The target is a BolA-like protein from Alveolata, and the sequence used here may cover just one domain of it. The binding site combines beta strands with neighboring helices and loops, and offers both hydrophobic and charged side chains.

Target sequence: MFRSLVRMVDQEVVRKKLVDTLKPALLEVNDVSGGCGASYDALIVSDAFEGKRLLDRQRLVNDALKEELKDIHAFTMKCVTPAEWEKRKPS

The binder is a nanobody of 124 residues, with this starting sequence: EVQLLESGGGEVQPGGSLRLSCAASGFPLYLYGMSWYRQAPGKQREWVSIITLQGRTRYAESVKGRFTISRDNAKNTLYLQMSSLRAEDTAVYYCARHKGHFIGRPDVADADYWGQGTLVTVKP

A model of the two together, with the target as the first chain:
């Protein structure tokens, strides 16, 4: 039922939860559903991921967004530390 | 609708001070990296300063020690406190929003929204 879904989850709600919980150094949140708020792609660069394996990093994000994820159809994420992000920058 | 509105520009004597403001509407300012740029007549727009999501600040070498970027989240406003102004600081100053940029100086292309600019003139 999509009665209430002119915009399912506002991008700013997602950003706020991630900022408040994970204190990222860099955060990109993209609505990939044409503005409907149904699907998101996120880049999260945070010291909170230090020493954690990918699955544990994903759990941190899922826990931070557990209410929002009930109404998001697809949420893809890249979860890296600042050090890892620096290695991936073009030259 | 995202809008950035700069104010506080004007004429000032060398060695003087000005505080620029950038009133943001349509988004919470603290959720984004925010920066100041400037463009002198006949020159390319150049980066001046950035404040990141974590509140870290960076400055162009030419303004380091003289300019201070800050924000007031309650007023949703970005500031640039300029002191010890020089003739070469004469430019139109622009406020810009970034999706996020952690390391180094931001490129002009990294900004997704710009203000209209406010003119700062430092008299010879």
């Amino acid at each position: 039922m999509f009665r209430s879904l002119v915009r399912m989850v506002d991008q700013e709600v997602v950003r706020k939860k991630l900022v408040d919980t994970l204190k990222p150094a860099l955060l990109e949140v993209n609505d990939v559903s044409g503005g409907c708020g149904a699907s998101y792609d996120a880049l999260i660069v945070s010291d909170a991921f230090e020493g954690k394996r990918l699955l544990d990093r994903q759990r941190l994000v899922n826990d931070a967004l557990k209410e929002e994820l009930k109404d998001i159809h697809a949420f893809t994420m890249k979860c890296v530390t600042p050090a890892e992000w620096e290695k991936r920058k073009p030259s | 609708e995202v809008q950035l509105l700069e104010s506080g520009g004007g004429e000032v004597q060398p060695g003087g001070s000005l505080r620029l403001s950038c009133a943001a509407s349509g988004f919470p300012l603290y959720l984004y990296g925010m920066s100041w740029y400037r463009q002198a007549p006949g020159k390319q727009r150049e980066w001046v300063s950035i404040i990141t999501l974590q509140g870290r600040t960076r400055y162009a070498e030419s303004v380091k020690g003289r300019f201070t970027i800050s924000r007031d989240n309650a007023k949703n406003t970005l500031y640039l406190q300029m002191s010890s102004l020089r003739a070469e600081d004469t430019a139109v100053y622009y406020c810009a929003r970034h999706k996020g940029h952690f390391i180094g100086r931001p490129d002009v292309a990294d900004a997704d929204y710009w203000g209209q600019g406010t003119l700062v003139t430092v008299k010879p």

Residues are numbered sequentially along each chain, not by an antibody scheme. All structures and binding effects described here are computed, and none has been measured.

At the start, the nanobody's CDR1 loop rests on a target helix, with Tyr30, Leu31 and Tyr32 meeting the target's Arg15, Lys16 and Val19. In CDR2, Leu53 and Gln54 cover the target from Lys23 to Leu27, and CDR3 contributes Phe102. Each variant makes one substitution in the current lead, the best design so far.

The first variant, G100Q, adds a side chain to a CDR3 glycine that only grazes the target's Leu26, Leu27 and Glu28. It is predicted to bind more weakly and is set aside. The model finds no reliable pose, so contacts cannot explain the result, though glycine may supply flexibility or clearance that the loop needs.

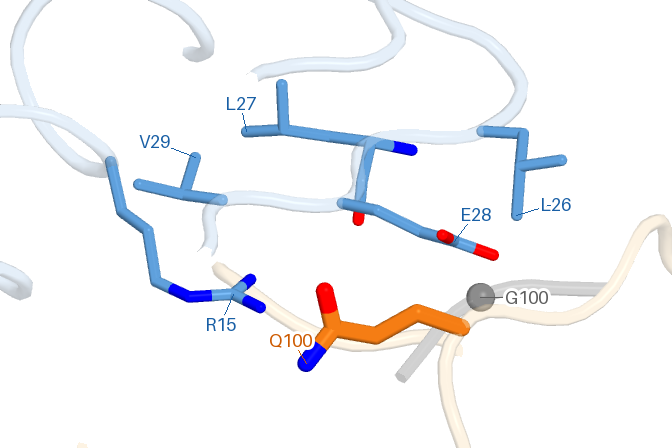
G100Q is shown near target Arg15 and Leu26 to Val29, with the old side chain in gray, the new one in orange and target residues in blue. These views use one predicted model apiece and draw its polar contacts as dashes; the text follows the consensus of the predictions, so the two can differ.

In CDR2, Q54M replaces a glutamine that hydrogen-bonds to the backbone of target Lys23 and lies against Pro24 and Ala25. This variant comes out behind in the prediction, leaving the starting design in place. Its binding geometry is uncertain, but methionine has no amide, so losing the hydrogen bond is a plausible cause.

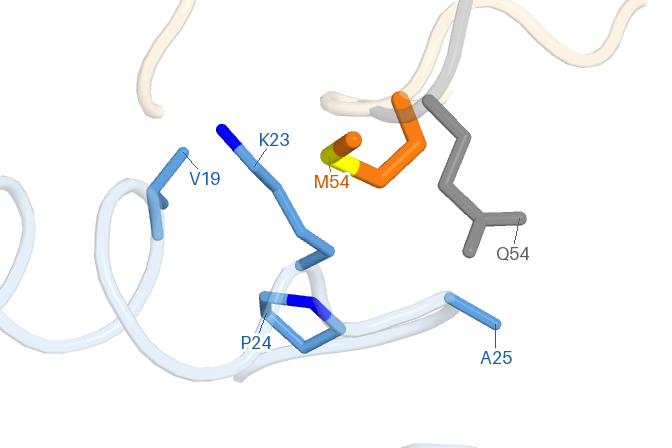
Q54M is shown with target Val19, Lys23, Pro24 and Ala25.

K99N shortens a CDR3 lysine that has only faint contact with the target's Arg15, Leu27 and Glu28. The variant is predicted to bind more tightly and becomes the current lead. Asn99 hydrogen-bonds to target Arg15 through both side chain and backbone, bonds to Asn30 and the backbone of Val29, and rests on Glu28. An amide can both donate and accept hydrogen bonds, which probably suits this polar patch better than a positive charge beside Arg15.

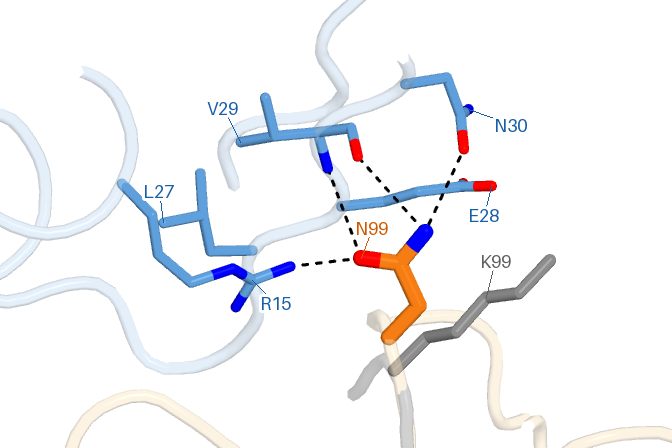
K99N is shown with target Arg15 and Leu27 to Asn30.

Further along CDR3, F102R swaps out a phenylalanine whose ring lies on target Leu26 and whose backbone hydrogen-bonds to Trp85. By the model, the variant is more likely to bind, so Arg102 joins Asn99 in the current lead. The arginine merely brushes the target's Ser91, and its contacts do not account for the gain.

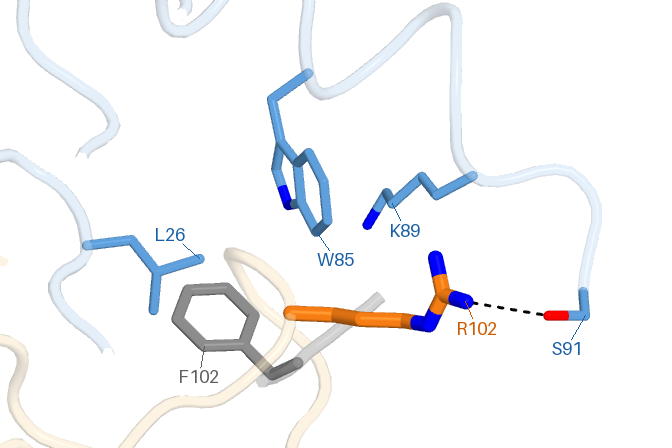
F102R is shown with target Leu26, Trp85, Lys89 and Ser91.

N99T puts threonine in place of the asparagine that engages target Arg15, Glu28, Val29 and Asn30. The prediction puts it far behind, and Asn99 stays. Thr99 keeps only a marginal contact with Glu28, and the binder's Ile103 loses its packing against target Trp85. Threonine is polar too, but its short, branched side chain probably cannot reach the same partners.

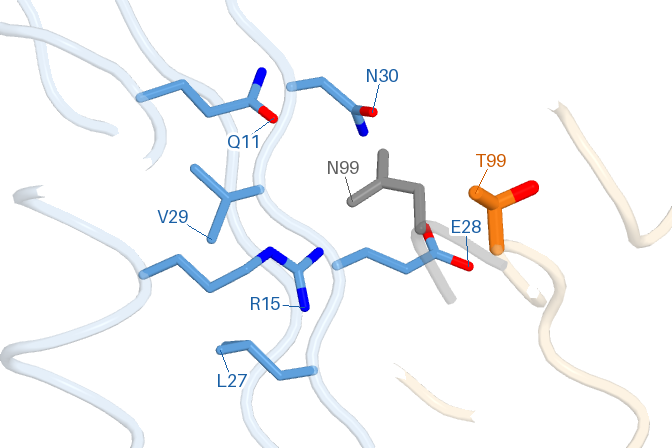
N99T is shown with target Gln11, Arg15 and Leu27 to Asn30.

T52L places leucine at a CDR2 position where threonine just skims target Ala25. It is predicted to be harmless but no help, so the current lead is unchanged. Leu52 skims Ala25 in the same way. Nearby, the binder's Gln54 moves its hydrogen bond from the backbone of target Lys23 to that of Pro24, and leans on Lys23 instead of Ala25, in what looks like an even trade.

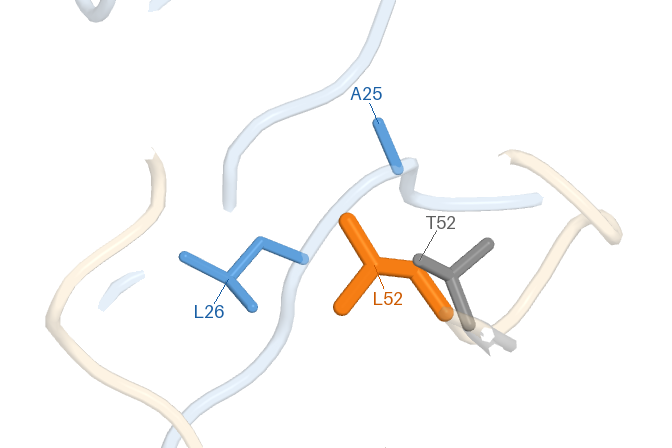
T52L is shown with target Ala25 and Leu26.

N99D keeps the shape of the asparagine that bonds to target Arg15, Val29 and Asn30, but turns its amide into a carboxylate. Predicted binding is much weaker, and the variant is dropped. No dependable pose emerges. Although aspartate might seem a natural partner for Arg15, its side chain cannot donate hydrogen bonds, and the target's Glu28 may repel it.

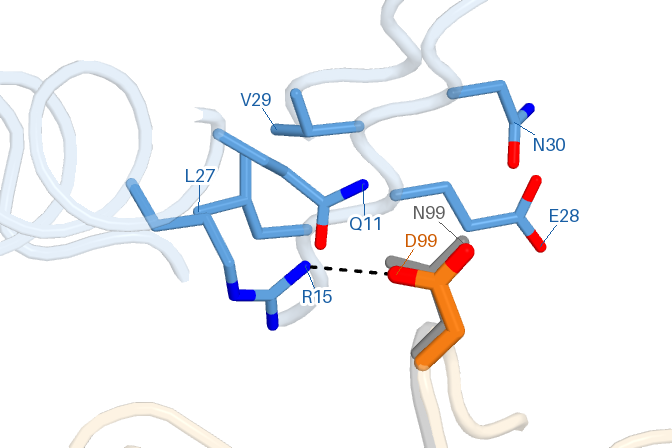
N99D is shown with target Gln11, Arg15 and Leu27 to Asn30.

Q54M comes up again, now alongside Asn99 and Arg102, removing the glutamine that bonds to the backbone of target Lys23 and covers Pro24 and Ala25. Here it is predicted to be very harmful and is not kept. Met54 lies against Lys23 without a hydrogen bond. Results in both backgrounds suggest that a hydrophobic side chain of similar length cannot stand in for the amide.

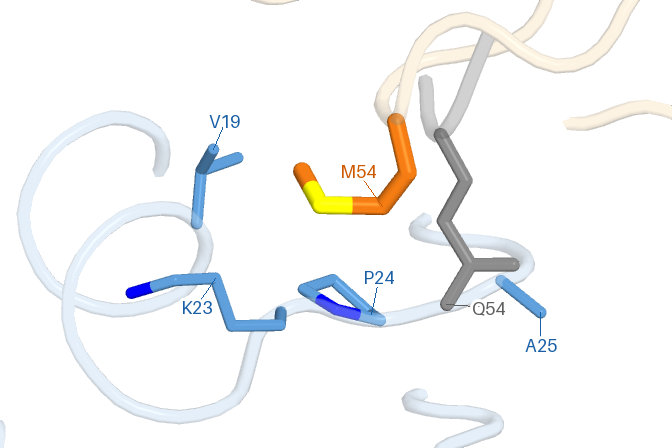
Q54M is shown beside target Val19 and Lys23 to Ala25.

N99H brings an imidazole ring to the spot where asparagine meets target Arg15, Glu28, Val29 and Asn30. The model rates this variant far less likely to bind, and the current lead holds. His99 stays near those residues but hardly engages them. Histidine can also donate and accept hydrogen bonds, so size and geometry appear to matter as well.

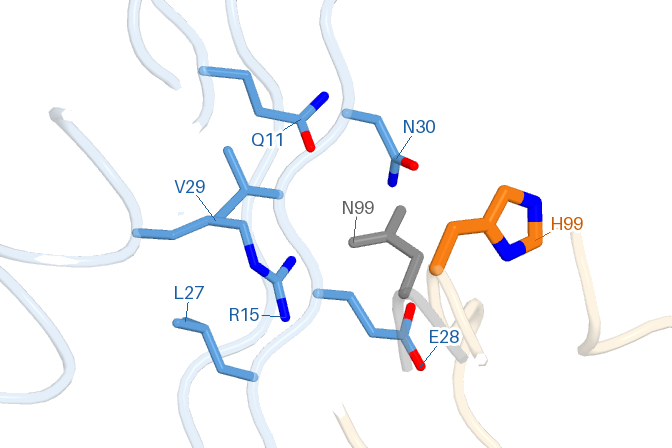
N99H is shown with target Gln11, Arg15 and Leu27 to Asn30.

In CDR1, Y32K exchanges a tyrosine that lies against target Arg15 for lysine. The variant falls far behind in the prediction and is discarded. The model cannot place it with confidence, but a reasonable guess is that lysine both removes a flat surface for the arginine and brings a like charge close to it.

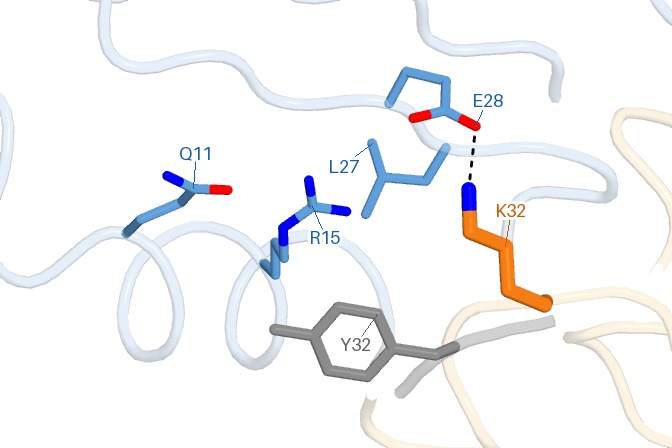
Y32K is shown with target Gln11, Arg15, Leu27 and Glu28.

R102Y returns an aromatic ring to the CDR3 position where arginine only just reaches target Ser91. It is predicted to bind more weakly, so Arg102 remains. Tyr102 settles on target Leu26, much as phenylalanine did. Both aromatic residues make more contact than arginine yet rank below it, which hints at an effect of charge or loop conformation that contacts do not reveal.

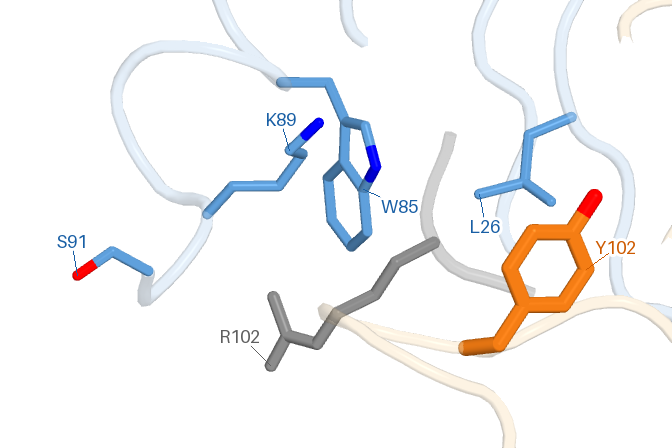
R102Y is shown with target Leu26, Trp85, Lys89 and Ser91.

Next door, I103P substitutes proline for an isoleucine that sits against target Trp85. This variant comes out ahead in the prediction and takes over as the current lead. Pro103 keeps the contact with Trp85. Proline often fits well against aromatic rings, and its constrained backbone may also help hold CDR3 in a suitable shape.

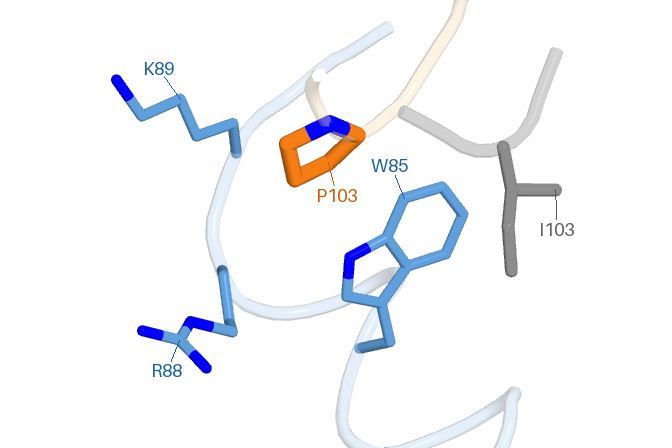
I103P is shown with target Trp85, Arg88 and Lys89, with the old binder laid onto the new pose.

H101T replaces a CDR3 histidine that rests on target Leu26. The substitution is predicted to be harmful and is not carried forward. Thr101 scarcely reaches Leu26, and the binder's Leu53 loses its packing with target Pro24. The smaller side chain probably covers the leucine less well than the ring does.

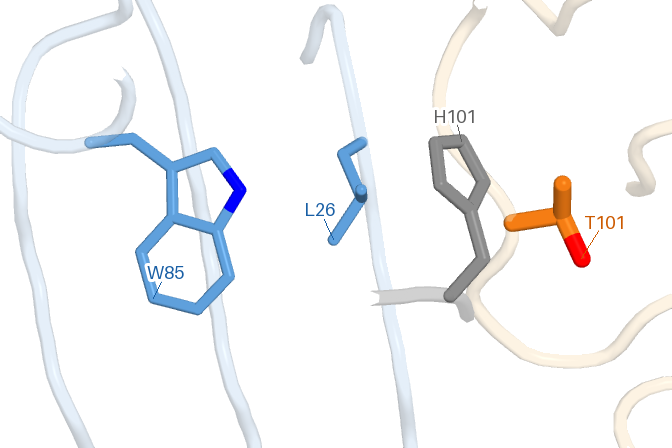
H101T is shown with target Leu26 and Trp85.

With Y32Q, a neutral amide takes the place of the tyrosine ring beside target Arg15. By the model, this variant is less likely to bind, and Tyr32 is retained. Gln32 still lies against Arg15, so contact alone seems insufficient. Together with the lysine result, this suggests that the arginine prefers an aromatic partner, perhaps for a cation–pi interaction.

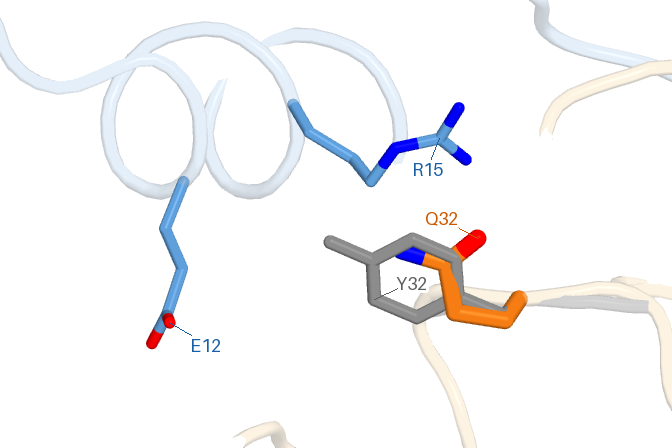
Y32Q is shown with target Glu12 and Arg15.

G100W installs tryptophan at the glycine that lightly touches target Leu26, Leu27 and Glu28. It comes out behind in the prediction, so the glycine stays. Trp100 packs against target Glu28 and Trp85, but the backbone of the binder's Asn99 loses its hydrogen bond to Arg15. As may be true of glutamine, a side chain here seems to disturb the loop more than it adds.

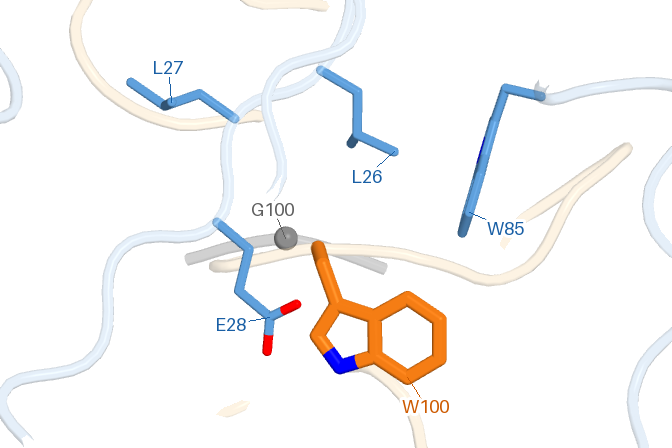
G100W is shown with target Leu26, Leu27, Glu28 and Trp85.

Back in CDR1, P28V changes a proline that makes a glancing contact with target Glu12. Predicted binding is about the same, and the current lead keeps Pro28. Unlike proline, valine has a backbone NH, and the Val28 backbone now hydrogen-bonds to Glu12. However, the binder's Leu53 loses its packing with target Pro24 and Leu26, which may cancel the benefit.

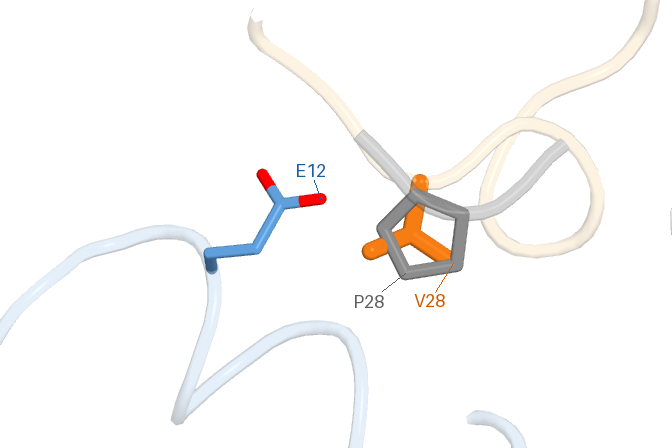
P28V is shown with target Glu12.

T52D introduces a negative charge where the CDR2 threonine grazes target Ala25. It is predicted to be helpful and enters the current lead. Asp52 itself still only grazes Ala25, but the binder's Leu53 now packs against that alanine, and its Arg56 forms a salt bridge with target Asp47. The effect is probably indirect, with aspartate positioning its neighbors in a way that threonine and leucine do not.

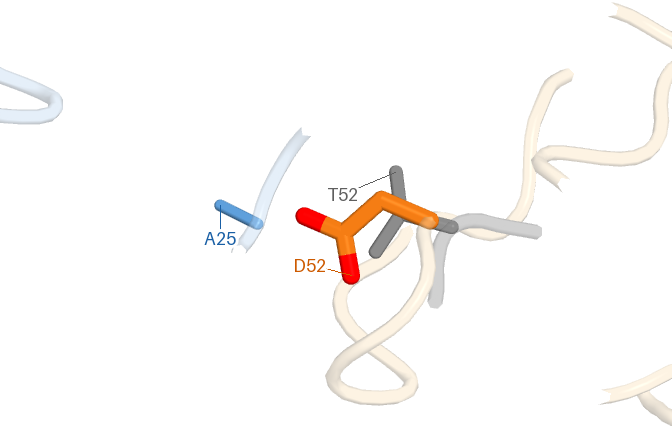
T52D is shown with target Ala25.

The best design overall carries T52D, K99N, F102R and I103P. It comes out far ahead of the start in the prediction, and its interface is modelled with confidence.

Its sequence is: EVQLLESGGGEVQPGGSLRLSCAASGFPLYLYGMSWYRQAPGKQREWVSIIDLQGRTRYAESVKGRFTISRDNAKNTLYLQMSSLRAEDTAVYYCARHNGHRPGRPDVADADYWGQGTLVTVKP

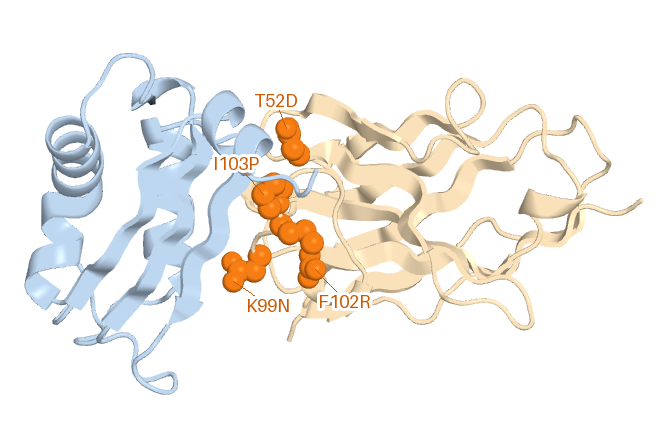
The whole final complex is shown with the target in pale blue, the binder in pale orange and the side chains that differ from the start as orange spheres.

Against this target, the predictions favor a binder that pairs closely fitted polar groups with hydrophobic packing. The sharpest preference is for asparagine at binder position 99, facing the target's Arg15, Asn30 and Val29 backbone. Threonine, aspartate and histidine all fall far short there. Position 54 likewise favors an amide, with glutamine preferred over methionine beside the backbone of target Lys23.

On the target helix, the predictions favor an aromatic residue at binder position 32, where tyrosine lies against Arg15 and, in the best design, hydrogen-bonds to Glu12. The binder's Tyr30 and Leu31 cover the same helix, and its Leu53 covers target Pro24 to Leu27, though no variant tests these positions. Aspartate is favored at 52, apparently for its support of the binder's Leu53 and Arg56.

In CDR3, the preferred pattern continues with glycine at 100, a histidine ring at 101 against target Leu26, arginine at 102, and proline at 103 against target Trp85, Arg88 and Lys89. The predictions argue against bulk at binder position 100, aromatic rings at 102 and lysine at 32. They also caution against judging a substitution by its own contacts alone, since its neighbors can gain or lose contacts too.